Designing a nanobody against a DUF2190 family protein

The target is a DUF2190 family protein from Chloroflexota: MGYADGHHDSPADTKDRLTRVGSKYRATPTGVADGDNVYLLVDSGGRLITRAQYRAATFKVIDAVAITAGTPATVWTPASGKTVRLLGWALSSTAGAALEFQDSGTPGTVIAQTPLLAAAGVHNSPDIGEGVALAAADNTLELDVTATSTVSGMVFGVEE

Starting nanobody, numbered sequentially along its chain: DVQLVESGGGLVQPGGSLRLSCVASGFRFSRSQMGWVRQAPGKGLEWVSDIYVDGSTDYADSVKGRFAISRDNAKNTLYLQMNRLKPEDTAVYYCARHSIDIDEGGNTDELIAGQGTQVTVSS

Here is the predicted structure of the unmutated complex.
Amino acid sequence: MGYADGHHDSPADTKDRLTRVGSKYRATPTGVADGDNVYLLVDSGGRLITRAQYRAATFKVIDAVAITAGTPATVWTPASGKTVRLLGWALSSTAGAALEFQDSGTPGTVIAQTPLLAAAGVHNSPDIGEGVALAAADNTLELDVTATSTVSGMVFGVEE
Amino acid sequence: DVQLVESGGGLVQPGGSLRLSCVASGFRFSRSQMGWVRQAPGKGLEWVSDIYVDGSTDYADSVKGRFAISRDNAKNTLYLQMNRLKPEDTAVYYCARHSIDIDEGGNTDELIAGQGTQVTVSS
Repeated sequence: MGYADGHHDSPADTKDRLTRVGSKYRATPTGVADGDNVYLLVDSGGRLITRAQYRAATFKVIDAVAITAGTPATVWTPASGKTVRLLGWALSSTAGAALEFQDSGTPGTVIAQTPLLAAAGVHNSPDIGEGVALAAADNTLELDVTATSTVSGMVFGVEE
Repeated sequence: DVQLVESGGGLVQPGGSLRLSCVASGFRFSRSQMGWVRQAPGKGLEWVSDIYVDGSTDYADSVKGRFAISRDNAKNTLYLQMNRLKPEDTAVYYCARHSIDIDEGGNTDELIAGQGTQVTVSS
């Protein structure tokens, strides 16, 4: 039976029925092995030690590569057994074009696309949240253009 | 899966004509640059012709004026009309889809081709 006393909007209640959670200060935190039990840790001021877990991002540089419309370019081959998740891009093109991101497992299927530009310009991704995963492990991320153009910049995401 | 299936090859006399077909599936044919390559006995692959997304075409000098590449996007089919055939046109002809690999700073042309169709030009 859990503690669930204290009504929302109730009068002041002198009985505090809270579950206390303790933590431990260590001046020199020790490493842990896979599967170990661990304490919640605090610093010397009693503040909970947390670290935001950033996904280890991969980015792929495209160094002034001419891409012919209809000839997709593989920009990201993941490690064996991994799935590419596209998180964003910062690219330029030398001709008016849209850039098409495609999944090698479904060739020609556009999974993300930039606006069509009338002339040379920049294609920066919006915030695409959790991004777009390719459909299966080992699929490569491909880039095509709607008009032949030289593309420069980077693509970034994770392998999971 | 990407599949390319060539047909229409055969034995023909010099000066004759053949029309090769390639039925494609498993990719967005109408948005792909397509082409033909050939391999004569004991030789490497030789580029023959490409057709681009905008409908423009390009040919190897050895076939220019005699061969015509075309496509029917509604049928996902690539064609090669071969006229005034010569004995040196004898080869296995492959329908090809082009891509490139630029990962890790590379620039490697990649070619996905079918099983090919044999064209033999002899008297």

Every structure and binding outcome described here is a computer prediction, not a measurement.

1. Q: Do G26L, I100L and D101E affect how the nanobody binds the target? A: They seem to: predicted binding weakens greatly. In the starting design, the binder's I100 forms backbone hydrogen bonds with target P72 and T74, its D101 rests against target T74, and its G26 grazes target P107. The mutant cannot be placed reliably on the target, so contacts cannot tell us which mutation is responsible. The starting design remains the current lead.

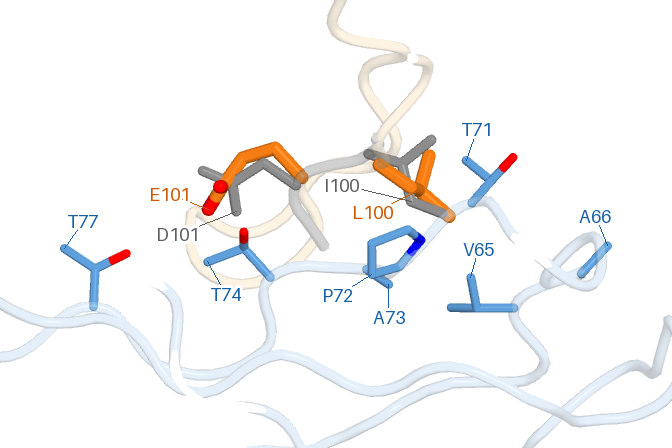
Binder mutations I100L and D101E near target P72, A73 and T74, with old side chains in gray, new ones in orange and target residues in blue. Dashes in these pictures mark polar contacts in a single prediction; the discussion ignores those that don't recur across predictions.

2. Q: Could Y52H, V53L and D101S give the binder a tighter hold? A: No, the modelled hold is far looser. Beforehand, the binder's Y52 lies against target T68, its V53 brushes target A69 and G70, and its D101 meets target T74. Afterward, no dependable binding arrangement emerges. Both mutants so far replace binder D101, but neither isolates it. The current lead stays.

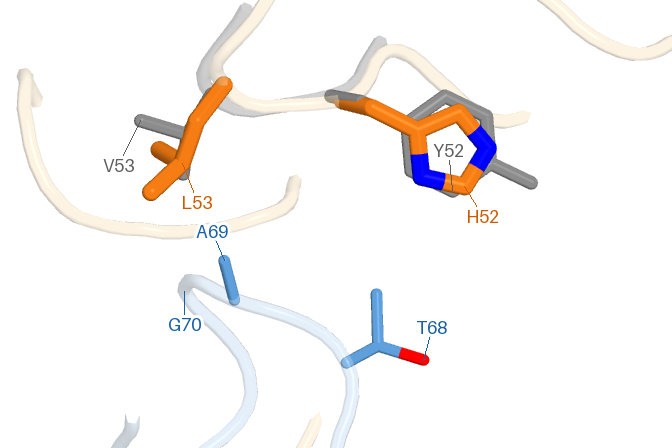
Binder mutations V53L and Y52H beside target T68, A69 and G70.

3. Q: Would you say Q33T hurts or helps binding? A: It is predicted to help. Like glutamine, the threonine forms a backbone hydrogen bond with target G70 and a hydrogen bond to target T71, but it adds another to the backbone of target G70. Its short side chain probably holds a hydroxyl at a convenient distance from this loop. Q33T joins the current lead.

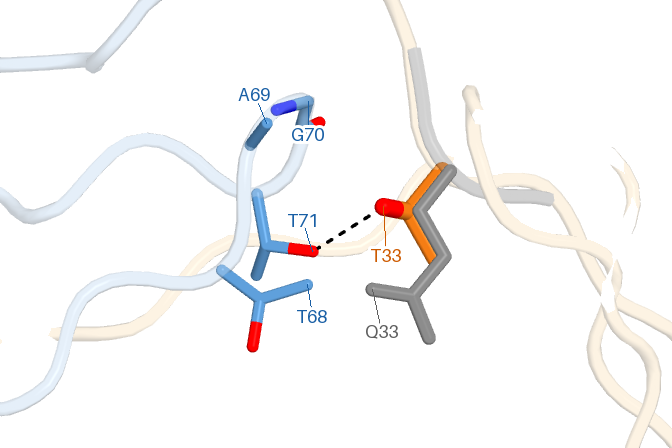
Binder mutation Q33T beside target G70 and T71.

4. Q: Is there any binding benefit from I100F? A: None; here it is a predicted liability. Phenylalanine keeps the backbone bonds to target P72 and T74 and extends the packing from target A73 to V65, T71 and P72. These contacts do not explain the decline, but they show that touching more surface guarantees nothing. The current lead keeps isoleucine.

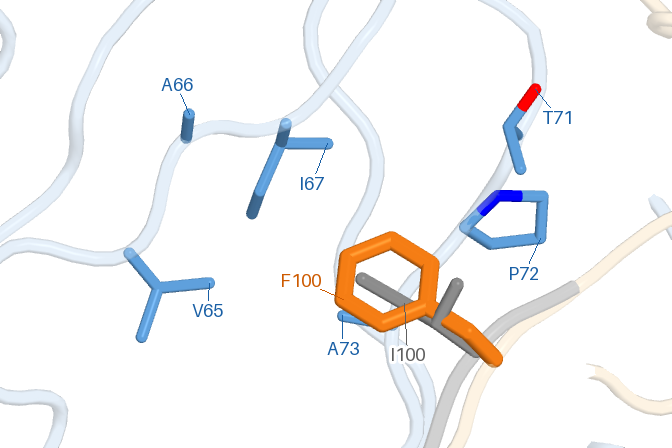
Binder mutation I100F among target V65, T71, P72 and A73.

5. Q: Do V53W and I102D make this a better or a worse binder? A: A far worse binder, by prediction. In the current lead, V53 touches target A69, while binder I102 nestles among target I62, V65, A73 and V75 and pairs with the backbone of target T74. The mutant finds no reliable placement. Burying a charge in that hydrophobic patch is a likely cost, though the bulky tryptophan may contribute. Neither mutation is kept.

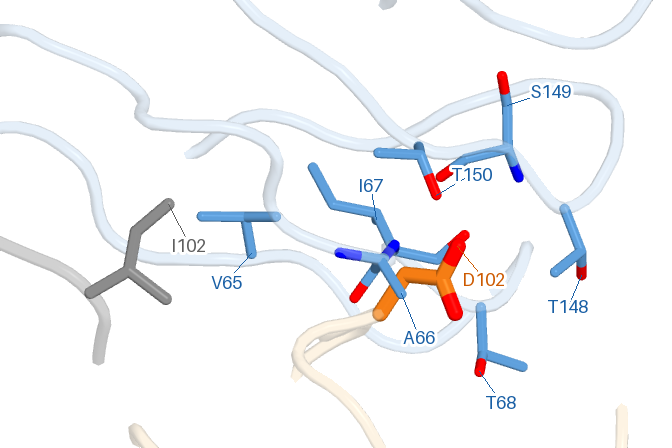
Binder mutation I102D, laid onto the earlier design's pose, near target V65, A66 and I67.

6. Q: Can you tell me whether S56T, G106K and E110K affect binding? A: They seem to: computed binding improves. Binder positions 56 and 106 make no lasting target contact before or after. Binder E110 only skims target T74, whereas the lysine hydrogen-bonds to it. Reversing the charge may also suit nearby target E142, although no mutation can take the credit alone. All three enter the current lead.

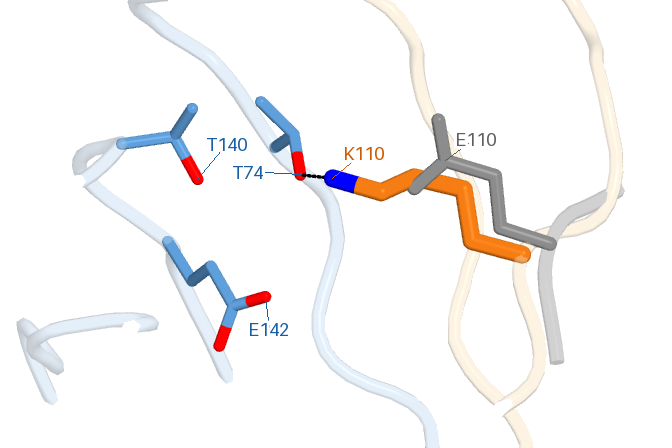
Binder mutation E110K near target T74, T140 and E142.

7. Q: Could F27W, I100M and D103W tighten the binder's hold? A: No, a much looser hold is predicted. Binder positions 27 and 100 keep their contacts. Binder D103 has a salt bridge to target K60, hydrogen bonds to the backbones of target T74 and T77, and packing against target K60, V75 and W76; tryptophan merely grazes target T77. Binder E104 also loses its bridge to target K60, and binder K110 its bond to target T74. Dismantling this polar network probably outweighs a new bridge from binder R97 to target E142. The current lead stands.

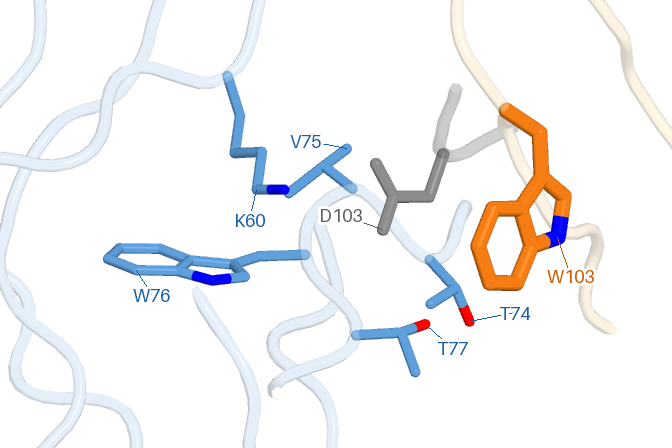
Binder mutation D103W near target K60, V75, W76 and T77.

8. Q: Do R28T and T33Y hurt or help binding? A: They hurt, according to the model. Binder position 28 trades a salt bridge to target E100 and a hydrogen bond to target G108 for simple contact with that glycine. The new tyrosine leans on target T68 and G70 and keeps the backbone pairing, but loses threonine's other hydrogen bonds to target G70 and T71. Binder R31, R97 and K110 lose contacts too. The loop may prefer a small hydrogen-bonding partner, though the two effects are not separated. Neither mutation is kept.

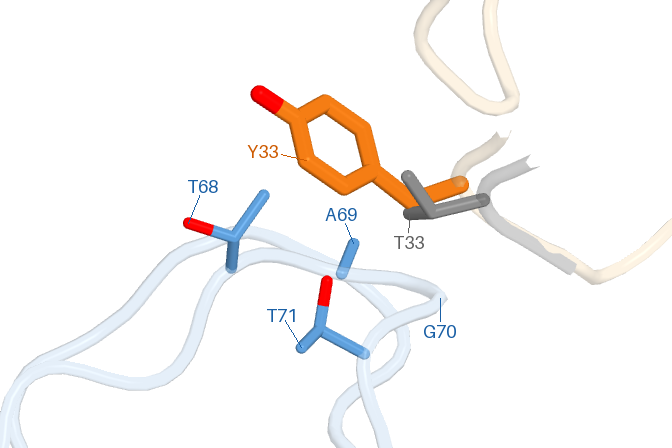
Binder mutation T33Y beside target T68, G70 and T71.

9. Q: Any binding benefit from R31S, S32Y and Y52N? A: No predicted benefit, and no harm. Binder positions 28 and 31 both lose salt bridges to target E100, and binder position 52 lets go of target T68. In exchange, the new serine hydrogen-bonds to the backbone of target G108, and the new tyrosine covers target P72, P107 and G108, where binder S32 only brushes target G70. Gains and losses plausibly cancel. The current lead is unchanged.

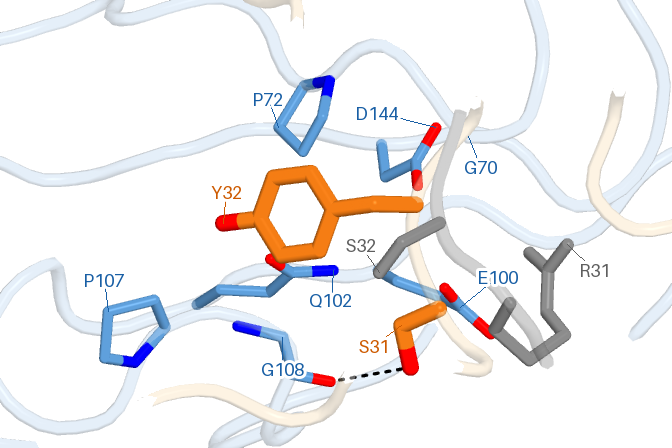
Binder mutations R31S and S32Y near target P72, E100, P107 and G108.

10. Q: Does I100F, now alongside S56T, G106K and E110K, make a better or a worse binder? A: Neither; predicted binding stays comparable. The ring again reaches beyond target A73 to V65, T71 and P72, and binder R28 gains a backbone bond to target P107. Comparison with mutant 4 suggests that this mutation's effect depends on the surrounding sequence. The current lead retains I100.

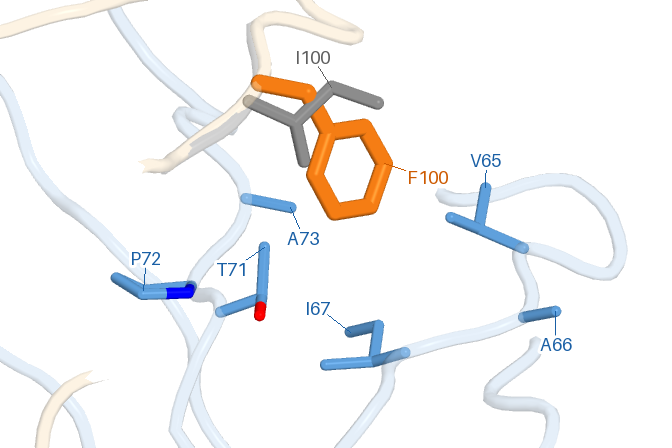
Binder mutation I100F near target V65, T71, P72 and A73.

11. Q: Do G26P, S32A and E104Y change how the nanobody binds? A: Apparently so: modelled binding weakens sharply. Binder position 26 loses a faint contact with target P107, binder position 32 still skims target G70, and binder R97 gains contact with target P72. At binder position 104, a salt bridge to target K60 becomes a hydrogen bond. Losing that charge pair may matter, as may replacing flexible glycine with rigid proline, but the contacts hardly explain so large a drop. The current lead stays.

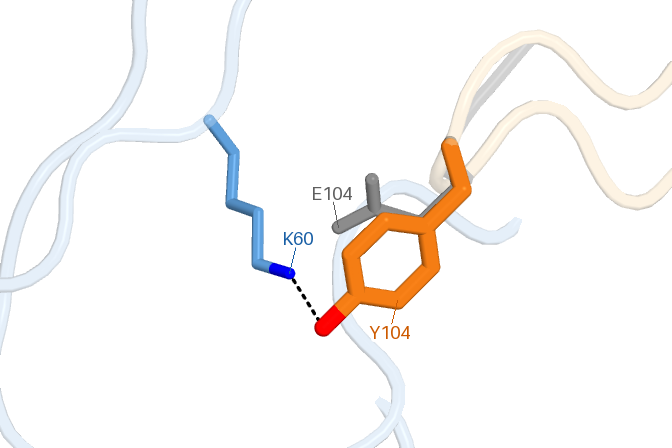
Binder mutation E104Y beside target K60.

12. Q: Could F27L and I100F give the binder a tighter hold? A: Yes, a tighter hold is predicted. Leucine preserves the contact with target P107, and phenylalanine again adds target V65, T71 and P72 to its packing. Binder R28 gains a backbone bond to target P107, while binder R97 now touches target P72 and forms a salt bridge with target E142. Since I100F alone is neutral in this background, F27L appears to matter, by itself or in combination. Both enter the current lead.

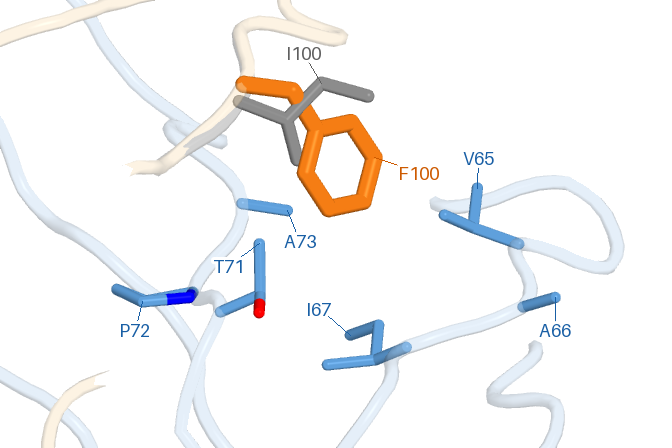
Binder mutation I100F with target V65, T71, P72 and A73.

13. Q: Would you say R28E, S32I and S99T hurt or help? A: They are expected to hurt badly. Binder position 28 loses its salt bridge to target E100 and its hydrogen bond to target G108. The isoleucine gains contact with target P107 and G108, but binder position 99 loosens against target P72, and binder T33 loses side-chain bonds to target G70 and T71 while gaining one to target A69. Repulsion between the glutamates and disturbance of the loop contacts are both plausible causes. None of these mutations is kept.

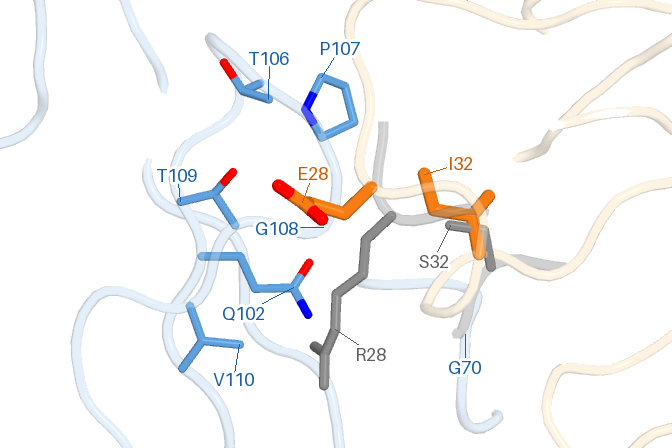
Binder mutations R28E and S32I near target P107, G108 and T109.

14. Q: Is there any binding benefit from T33D? A: None; it is a computed liability. Aspartate keeps the backbone pairing with target G70 and the bond to target T71, but mere packing replaces threonine's extra hydrogen bond to target G70. Binder Y52 also leaves target T68. A likely reason is that a charged carboxylate, unlike a hydroxyl, cannot donate a hydrogen bond. The current lead keeps T33.

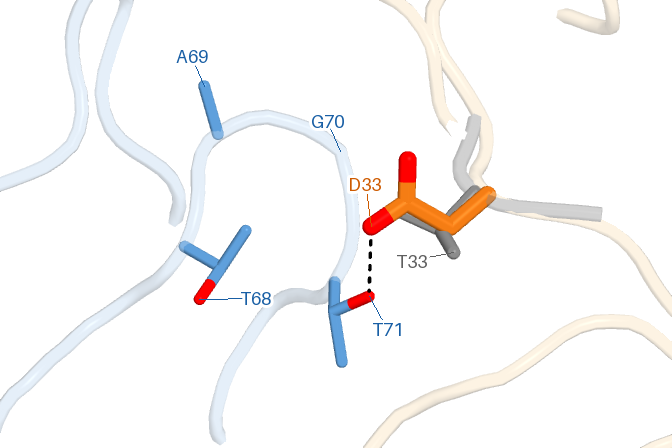
Binder mutation T33D beside target T68, G70 and T71.

15. Q: Do R28H and H98L turn this into a better or a worse binder? A: Neither; it is predicted to stay comparable. The new histidine gives up arginine's bridge to target E100 and bond to target G108, but keeps the backbone bond to target P107 and adds a hydrogen bond to target T109. Binder position 98 only grazes target G70, T71 and P72 either way. As in mutant 9, the bridge looks replaceable. The current lead stands.

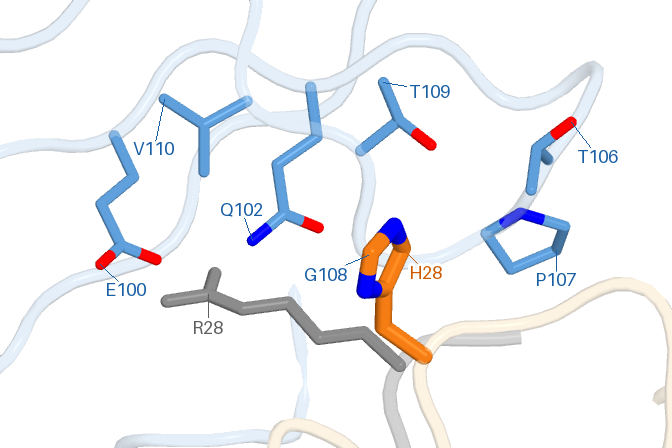
Binder mutation R28H near target E100, P107, G108 and T109.

The best design overall is mutant 12, which carries F27L, Q33T, S56T, I100F, G106K and E110K. Its interface is modelled with confidence, and it is predicted to bind far better than the starting nanobody.

Final sequence: DVQLVESGGGLVQPGGSLRLSCVASGLRFSRSTMGWVRQAPGKGLEWVSDIYVDGTTDYADSVKGRFAISRDNAKNTLYLQMNRLKPEDTAVYYCARHSFDIDEGKNTDKLIAGQGTQVTVSS

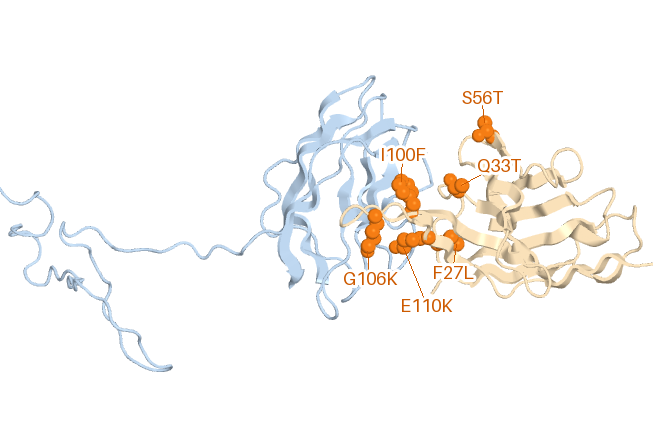
The whole final complex, with the target in pale blue, the binder in pale orange and side chains that differ from the start as orange spheres.

The predictions favor a binder whose residues 100 to 103 form backbone bonds with target P72 and T74. They favor hydrophobic I102 in the binder for the patch around target V65 and V75, and acidic D103 and E104 facing target K60. Binder position 33 does best with threonine, a small hydrogen-bond donor for target G70 and T71. The binder's hydrophobic L27 and F100 are favored as a pair, and its K110 together with T56 and K106. Binder positions 28, 31 and 32 tolerate some change when new contacts around target P107 to T109 replace the old ones.

The predictions disfavor aspartate at binder position 33. Less certainly, because these mutations come in groups, they also warn against replacing binder G26 or D101, placing bulky rings at 33 or 103, introducing negative charge at 28 or 102, and removing the acids that face target K60.